The target is an archaeal transcriptional regulator of the ArsR family.

Target sequence: MKMPEHVSKEIEMIGGIDKIIEKLPDESQISRQSQIYVALSSSLRLKILNLLSIQPLCVCVIQKITKTSPSKLSYHLSVLADNNLIEGNRDASWITYRLTDLGKKYVF

Starting binder sequence: NEEAAALGLTPEEAEERMEAEYAARMFPVNAEAFERLAAEPSPENYHEIKQLMFRIEMRLQGLQYHGAAEPFRPRLERLRAVFERLRRRFEQ

The two are predicted to dock like this:
């Protein structure tokens, strides 16, 4: 494949295209990061993250504040949990959610 | 919403269908991961096992709301039994 000579020389100076490829995150890392951005592309999920940045909350409190149906809230919490942005903990008959260290990075 | 219109669904019906389909798709993924880790449980992986169990319970709760939980209930009960043994072992 032909390319401008100065581009070819720049690639050669860094050790070739294989050297560039070595510096990329692998496909699984790129995919995981993409999934996090999809998880963040919801105003409701961003609101949930910001609520949890104040303190851990039970599902009932999150539901009351967001005025979200139980099934819809369960879905949104599961999307956040699948992306390791929140985690749950059982305390007797209650489940509370909190931000993970990763989730804290996306609060504003 | 274009997909919703093609199926003759309102936006709300399409969203609920997507939510139920997501839960149904993810339940076996979480269950398989749980089973793999629980086959060799350790203090190091117990937190991950616990988080998988909470995700699995959330899947069932969502599926139950849409009337779609029954196919998953037998596996859920087996997962619950395994988890209870691990909880007693690692949380005393």
């Amino acid at each position: 494949m032909k390319m401008p000579e100065h581009v070819s020389k720049e690639i050669e100076m860094i050790g070739g295209i294989d050297k560039i490829i070595e510096k990329l995150p692998d496909e699984s890392q790129i995919s995981r990061q993409s999934q996090i951005y999809v998880a963040l592309s919801s105003s409701l999920r961003l609101k949930i993250l910001n609520l949890l940045s104040i303190q851990p909350l039970c599902v009932c409190v999150i539901q009351k504040i967001t005025k979200t149906s139980p099934s819809k809230l369960s879905y949104h919490l599961s999307v956040l949990a699948d992306n390791n942005l929140i985690e749950g903990n059982r305390d007797a008959s209650w489940i509370t959610y909190r931000l993970t260290d990763l989730g804290k990075k996306y609060v504003f | 919403n274009e997909e919703a219109a093609a199926l003759g669904l309102t936006p709300e019906e399409a969203e609920e269908r997507m939510e139920a389909e997501y839960a149904a798709r993810m339940f076996p993924v979480n269950a398989e991961a749980f089973e793999r880790l629980a086959a060799e449980p350790s203090p190091e992986n117990y937190h991950e096992i616990k988080q998988l169990m909470f995700r699995i319970e959330m899947r069932l709760q969502g599926l139950q709301y849409h009337g779609a939980a029954e196919p998953f209930r037998p596996r859920l009960e087996r997962l619950r039994a395994v988890f209870e043994r691990l909880r007693r072992r690692f949380e005393q």

Every structure and outcome described here comes from computation, and no affinity has been measured.

## Step 1: E15R

E15R, in the binder's second helix, lowers predicted affinity. The change reverses a charge, replacing an acidic side chain with a long basic one. Neither the starting binder nor the variant can be placed on the target with confidence, so there are no dependable contacts to explain the result. The starting sequence remains the working design.

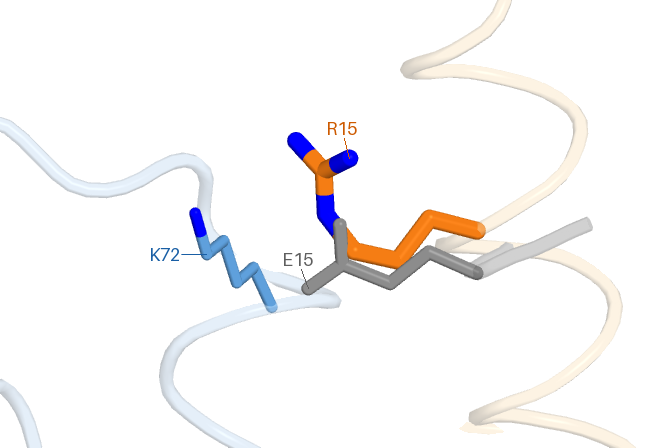
E15R is shown with the target's Lys72, with the old side chain in gray, the new one in orange and target residues in blue. Only one of the repeated predictions is pictured each time, with dashes for its possible hydrogen bonds; only those that persist from model to model count as bonds in the text.

## Step 2: Y22M

With Y22M, further along the same helix, predicted affinity is lower. Methionine keeps some hydrophobic bulk but has neither tyrosine's flat ring nor its hydroxyl. The binding position is still uncertain, so the loss cannot be traced to a particular contact. Tyr22 stays.

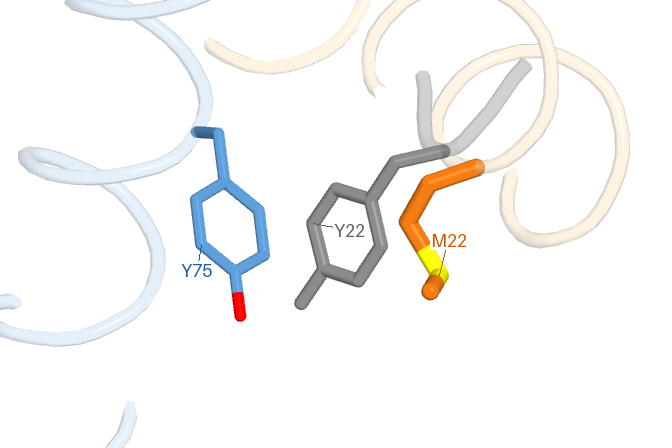
Y22M is shown with the target's Tyr75, with the old binder laid onto the new pose.

## Step 3: E19N

E19N leaves predicted affinity about the same. Asparagine is shorter than glutamate and uncharged, but neither version of the second helix gives a reliable model of the complex. The change is not kept.

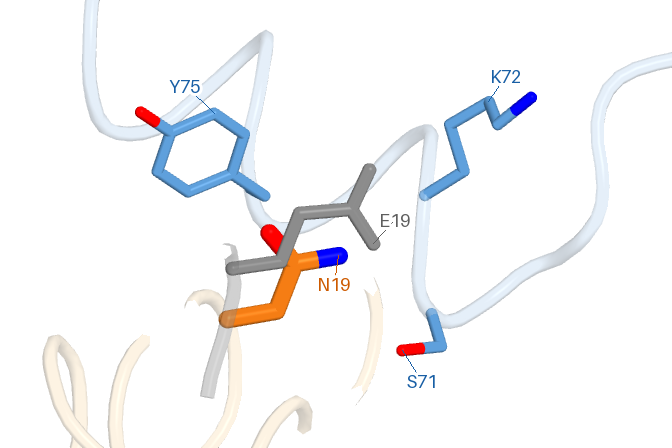
E19N is shown with the target's Ser71, Lys72 and Tyr75.

## Step 4: F54I

Predicted affinity is much higher with F54I, in the binder's third helix, and the complex now has a well-defined arrangement. Ile54 rests against Gly88, Asn89 and Ile95, all in the target's strands.

Glycine has no side chain, so a neighbor can come close to the backbone there, while Ile95 offers a hydrophobic partner. A compact, branched side chain plausibly fits this surface better than a broad phenyl ring, although there is no trustworthy pose of Phe54 for comparison. The variant becomes the working design.

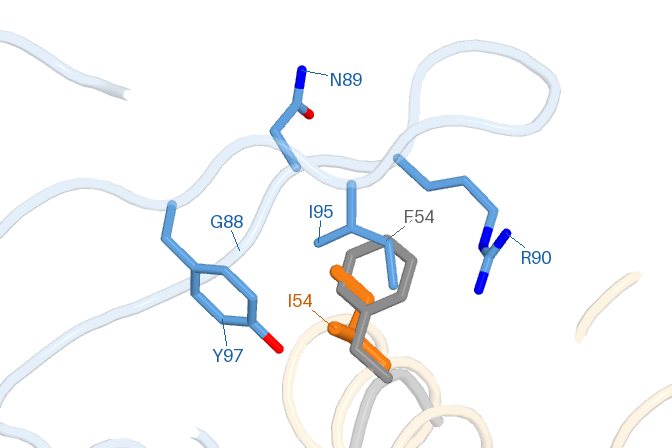
F54I is shown with the target's Gly88, Asn89, Arg90, Ile95 and Tyr97.

## Step 5: Y22F

Y22F gives a lower predicted affinity. The binder's Tyr22 lies against the target's helical residues Tyr75 and Val79 and forms a hydrogen bond with Asp82. Phe22 keeps only the Tyr75 contact. New contacts elsewhere, from the binder's Lys50 to the target's Asn89 and from its His66 to the target's Ser71, do not make up the difference.

Both phenylalanine and methionine lack the hydroxyl, which suggests that this position benefits from a ring anchored by a polar tip. Tyr22 is retained.

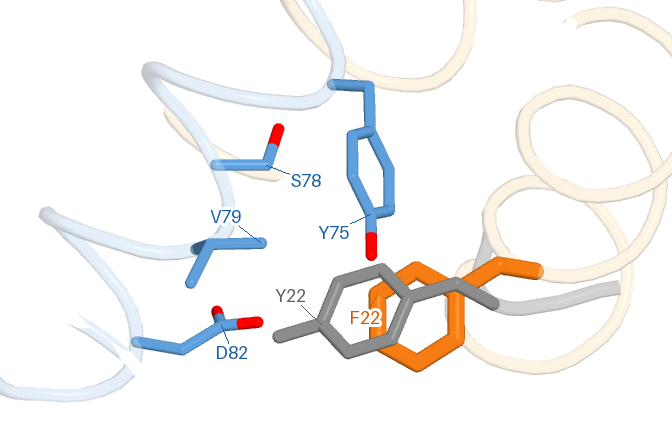
Y22F is shown with the target's Tyr75, Ser78, Val79 and Asp82.

## Step 6: M53L/Q61L

Together, M53L/Q61L raise predicted affinity. Neither of these third-helix positions touches the target consistently, before or after. The differences appear elsewhere: the binder's Glu57 gains a salt bridge with the target's Arg90, and its Lys50 gains a hydrogen bond to Asn89. Less favorably, the binder's Arg80 comes close to the like-charged Arg90.

Leucine favors helices, so the pair may steady the helix that presents Glu57. That is an inference, and neither change can be credited separately. Both enter the working design.

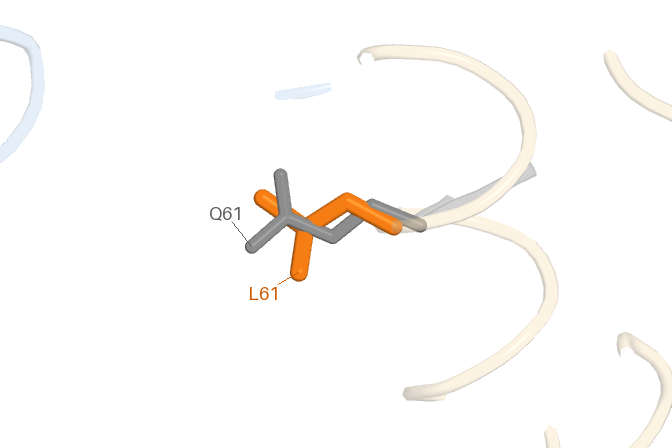
Q61L is shown with no target residue close enough to be drawn.

## Step 7: E15D/E19R

E15D/E19R makes little difference to predicted affinity. In the working design, the binder's Glu15 and Glu19 both form salt bridges with the target's Lys72. The shorter Asp15 has no lasting contact, and Arg19 loses the charge pairing while still lying along Lys72 and Tyr75.

These salt bridges seem to contribute little, perhaps because water competes well for the charged groups. The pair is not carried forward.

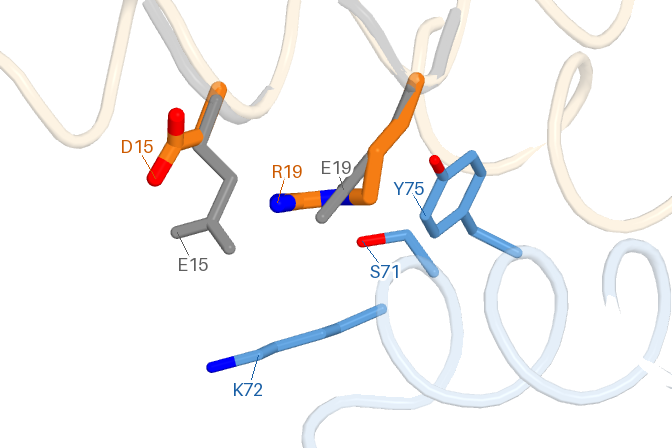
E15D/E19R is shown with the target's Ser71, Lys72 and Tyr75.

## Step 8: E15D/R55L

Predicted affinity falls with E15D/R55L. This time Asp15 preserves the salt bridge to the target's Lys72. In the third helix, Arg55 rests against the target's Ala81 and forms hydrogen bonds with that residue's backbone and with the loop residue Asn84. Leu55 cannot make those bonds and sits against Ser78 and Asp82 instead.

The binder's Arg59 gains a hydrogen bond to Ser78, but its Glu19 loses packing with Lys72, Tyr22 leaves Val79, and Met58 loses a backbone hydrogen bond to Ser74. Removing arginine's long polar reach is the likelier cause, though R55L is not tested alone. Both changes are dropped.

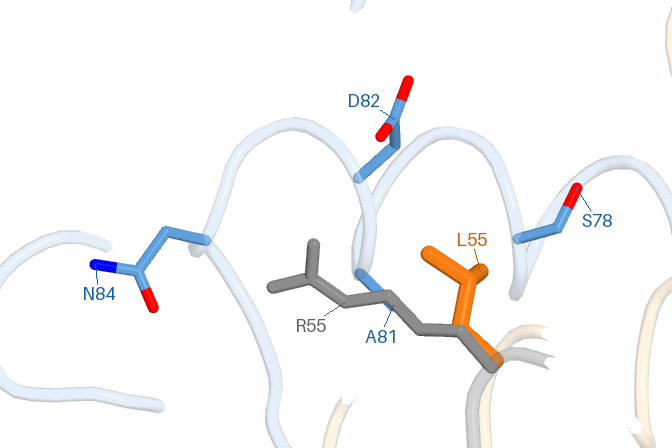
R55L is shown with the target's Ser78, Ala81, Asp82 and Asn84.

## Step 9: E57V

E57V makes predicted affinity much lower. The binder's Glu57 pairs with the target's Arg90, whereas with Val57 the whole complex becomes too uncertain to read contacts from. Valine removes the negative charge, and its branching next to the backbone suits a helix poorly. Both effects may contribute. Glu57 stays.

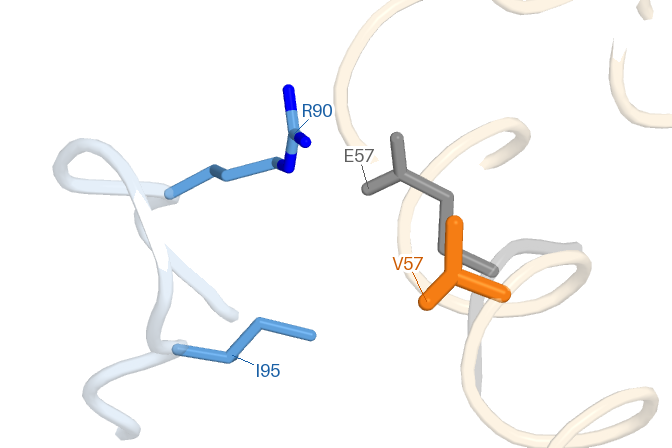
E57V is shown with the target's Arg90 and Ile95.

## Step 10: Q51I

The result of Q51I is a lower predicted affinity. In the binder's third helix, Gln51 lies against the target's Glu87 and forms a hydrogen bond with the backbone of Gly88. Ile51 keeps the Glu87 contact but has no amide to offer the backbone. The binder also loses the Lys50 bond to Asn89 and the packing of Arg55 against Ala81.

This stretch of strand appears to need a polar partner at position 51, even though isoleucine suits position 54 one turn away. Gln51 is kept.

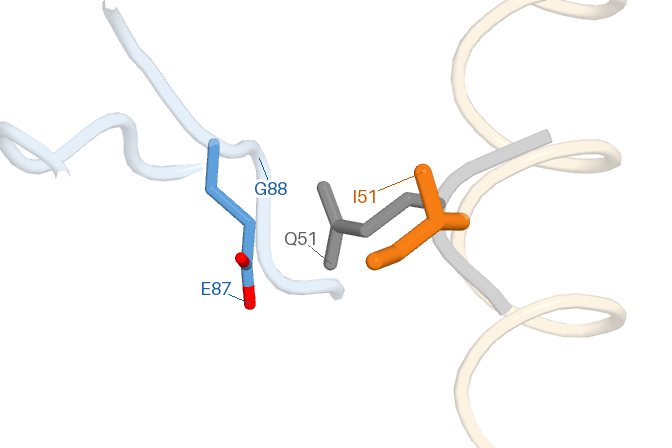
Q51I is shown with the target's Glu87 and Gly88.

## Step 11: E57K

E57K reduces predicted affinity. The salt bridge to the target's Arg90 disappears, and Lys57 only grazes that residue. The binder's Arg87 also moves near Arg90, adding another positive charge.

Both lysine and valine do worse than glutamate, which supports a role for the acidic group. The smaller loss with lysine suggests that charge is not the whole explanation, and its better fit to a helix may matter. The working design is unchanged.

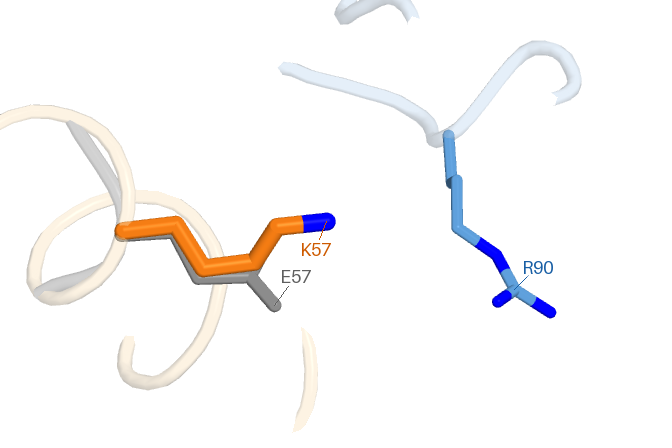
E57K is shown with the target's Arg90.

## Step 12: E15Q/E19A

Predicted affinity holds roughly steady with E15Q/E19A. Both of these second-helix positions lose their salt bridges to the target's Lys72: Gln15 only brushes it, and Ala19 touches just Tyr75. The binder's Tyr22 loses its contacts with Val79 and Asp82, and Arg55 loses its bond to Asn84.

In exchange, the binder's Glu16 bonds to Ser69 and lies against Lys72, and Leu53 meets Arg90. The gains may offset the losses, a reminder that one missing bond need not decide an outcome. Neither change is adopted.

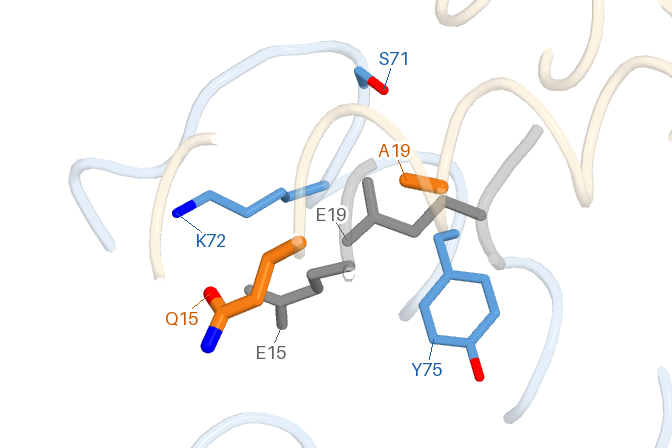
E15Q/E19A is shown with the target's Ser71, Lys72 and Tyr75.

## Step 13: E57K/G62S

With E57K/G62S, predicted affinity is far lower. Lys57 puts a positive charge near the target's Arg90 in place of a salt bridge. In the same helix, Gly62 lightly touches the target's Ser74, and Ser62 makes similarly faint contact with Ser71 and Ser74. Between the two sites, the binder's Met58 loses its backbone hydrogen bond to Ser74 and its packing against Tyr97.

The drop exceeds that of E57K alone, so Ser62 seems to add a cost in this combination, perhaps by keeping the helix from lying close to the target. The pair is discarded.

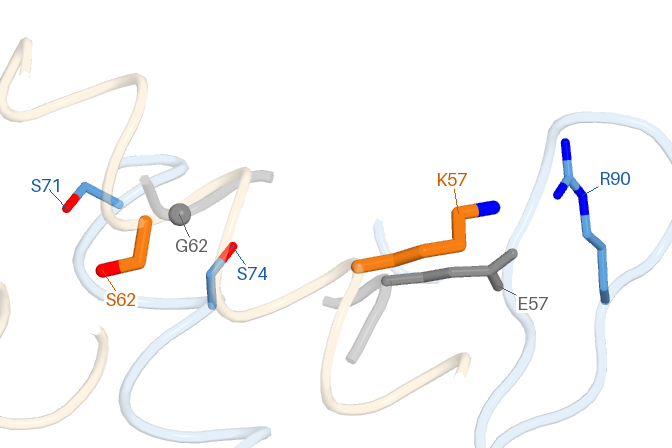
E57K/G62S is shown with the target's Ser71, Ser74 and Arg90.

## Step 14: R59K

R59K brings a much higher predicted affinity. At this third-helix position, both arginine and lysine form a salt bridge with the target's Asp82, but Lys59 also nestles against Ser78. The binder's Tyr22 gains contact with Ser78 too, and its Arg55 with Asp82.

Lysine's slimmer tip may let these side chains settle more closely around the target helix while preserving the charge pair. The binder's Lys50 bond to Asn89 and Met58 backbone bond to Ser74 both disappear, so neither seems essential. R59K joins the working design.

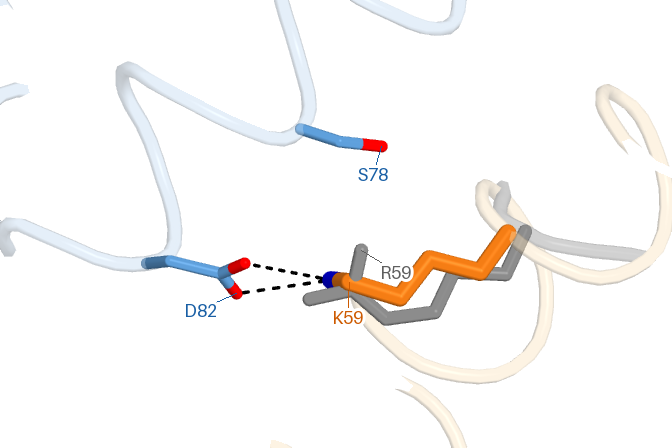
R59K is shown with the target's Ser78 and Asp82.

## Step 15: E15Q

On its own, E15Q leaves predicted affinity essentially unchanged. The binder's Glu15 forms a salt bridge with the target's Lys72, while Gln15 only skims Tyr75. This single change is the clearest sign that the bridge is dispensable, although the loss with arginine in step 1 cautions against reversing the charge. Glu15 remains.

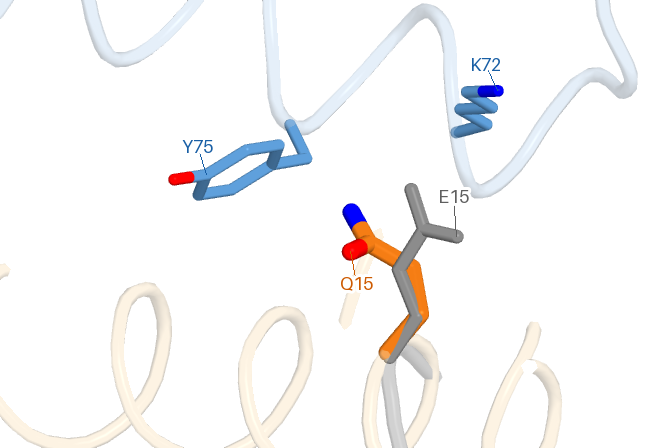
E15Q is shown with the target's Lys72 and Tyr75.

## Step 16: E19M

There is no clear shift in predicted affinity with E19M. In the current working design, the binder's Glu19 lies against the target's Lys72 and Tyr75 without a salt bridge, and Met19 touches the same residues. Asparagine, and arginine or alanine in paired changes, also make little difference, so the position appears permissive. Glu19 stays.

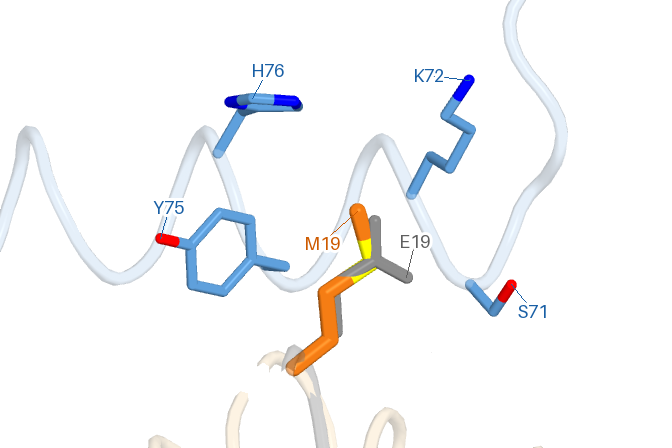
E19M is shown with the target's Ser71, Lys72, Tyr75 and His76.

## The resulting design

The best design is the one from step 14, carrying M53L/F54I/R59K/Q61L. Its predicted affinity is much higher than that of the start, and its interface is modelled with confidence.

Final binder sequence: NEEAAALGLTPEEAEERMEAEYAARMFPVNAEAFERLAAEPSPENYHEIKQLLIRIEMKLLGLQYHGAAEPFRPRLERLRAVFERLRRRFEQ

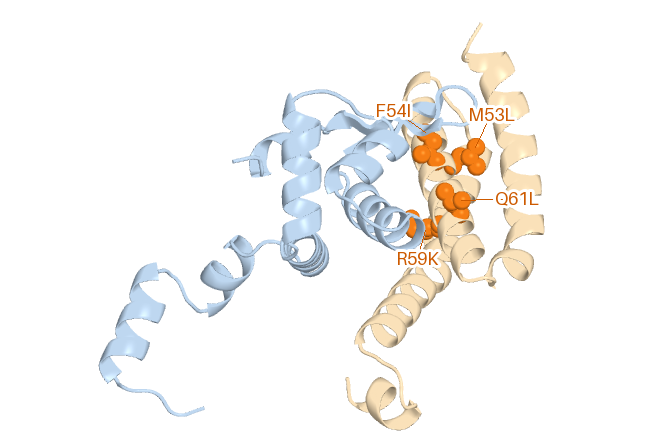
The whole final complex is shown with the target in pale blue, the binder in pale orange and the side chains that differ from the start as orange spheres.

## What the predictions favor

The binder's third helix carries most of the modelled interface. Facing the target's strands, the predictions favor a compact hydrophobic Ile54 against Gly88, Asn89 and Ile95, a polar Gln51 for the Gly88 backbone, and an acidic Glu57 for Arg90. Facing the target helix that includes Asp82, they favor lysine over arginine at 59 and, from the second helix, a tyrosine at 22 that offers both ring and hydroxyl. Arg55, reaching Ala81 and Asn84, and the small Gly62 also look worth keeping, though that evidence comes from paired changes.

Leucines at 53 and 61 help as a pair, apparently indirectly. The binder's His47 bonds to the target's Glu87, Met58 lies against Ser74 and Tyr97, and Tyr65 against Pro70 and Ser71, but these positions are never varied. Position 19 accepts varied side chains, and position 15 can lose its negative charge.

The predictions disfavor phenylalanine at 54, valine or lysine at 57, phenylalanine or methionine at 22, and, less certainly, arginine at 15. They also argue against putting hydrophobic side chains at 51 and probably 55, where polar groups meet the target's backbone.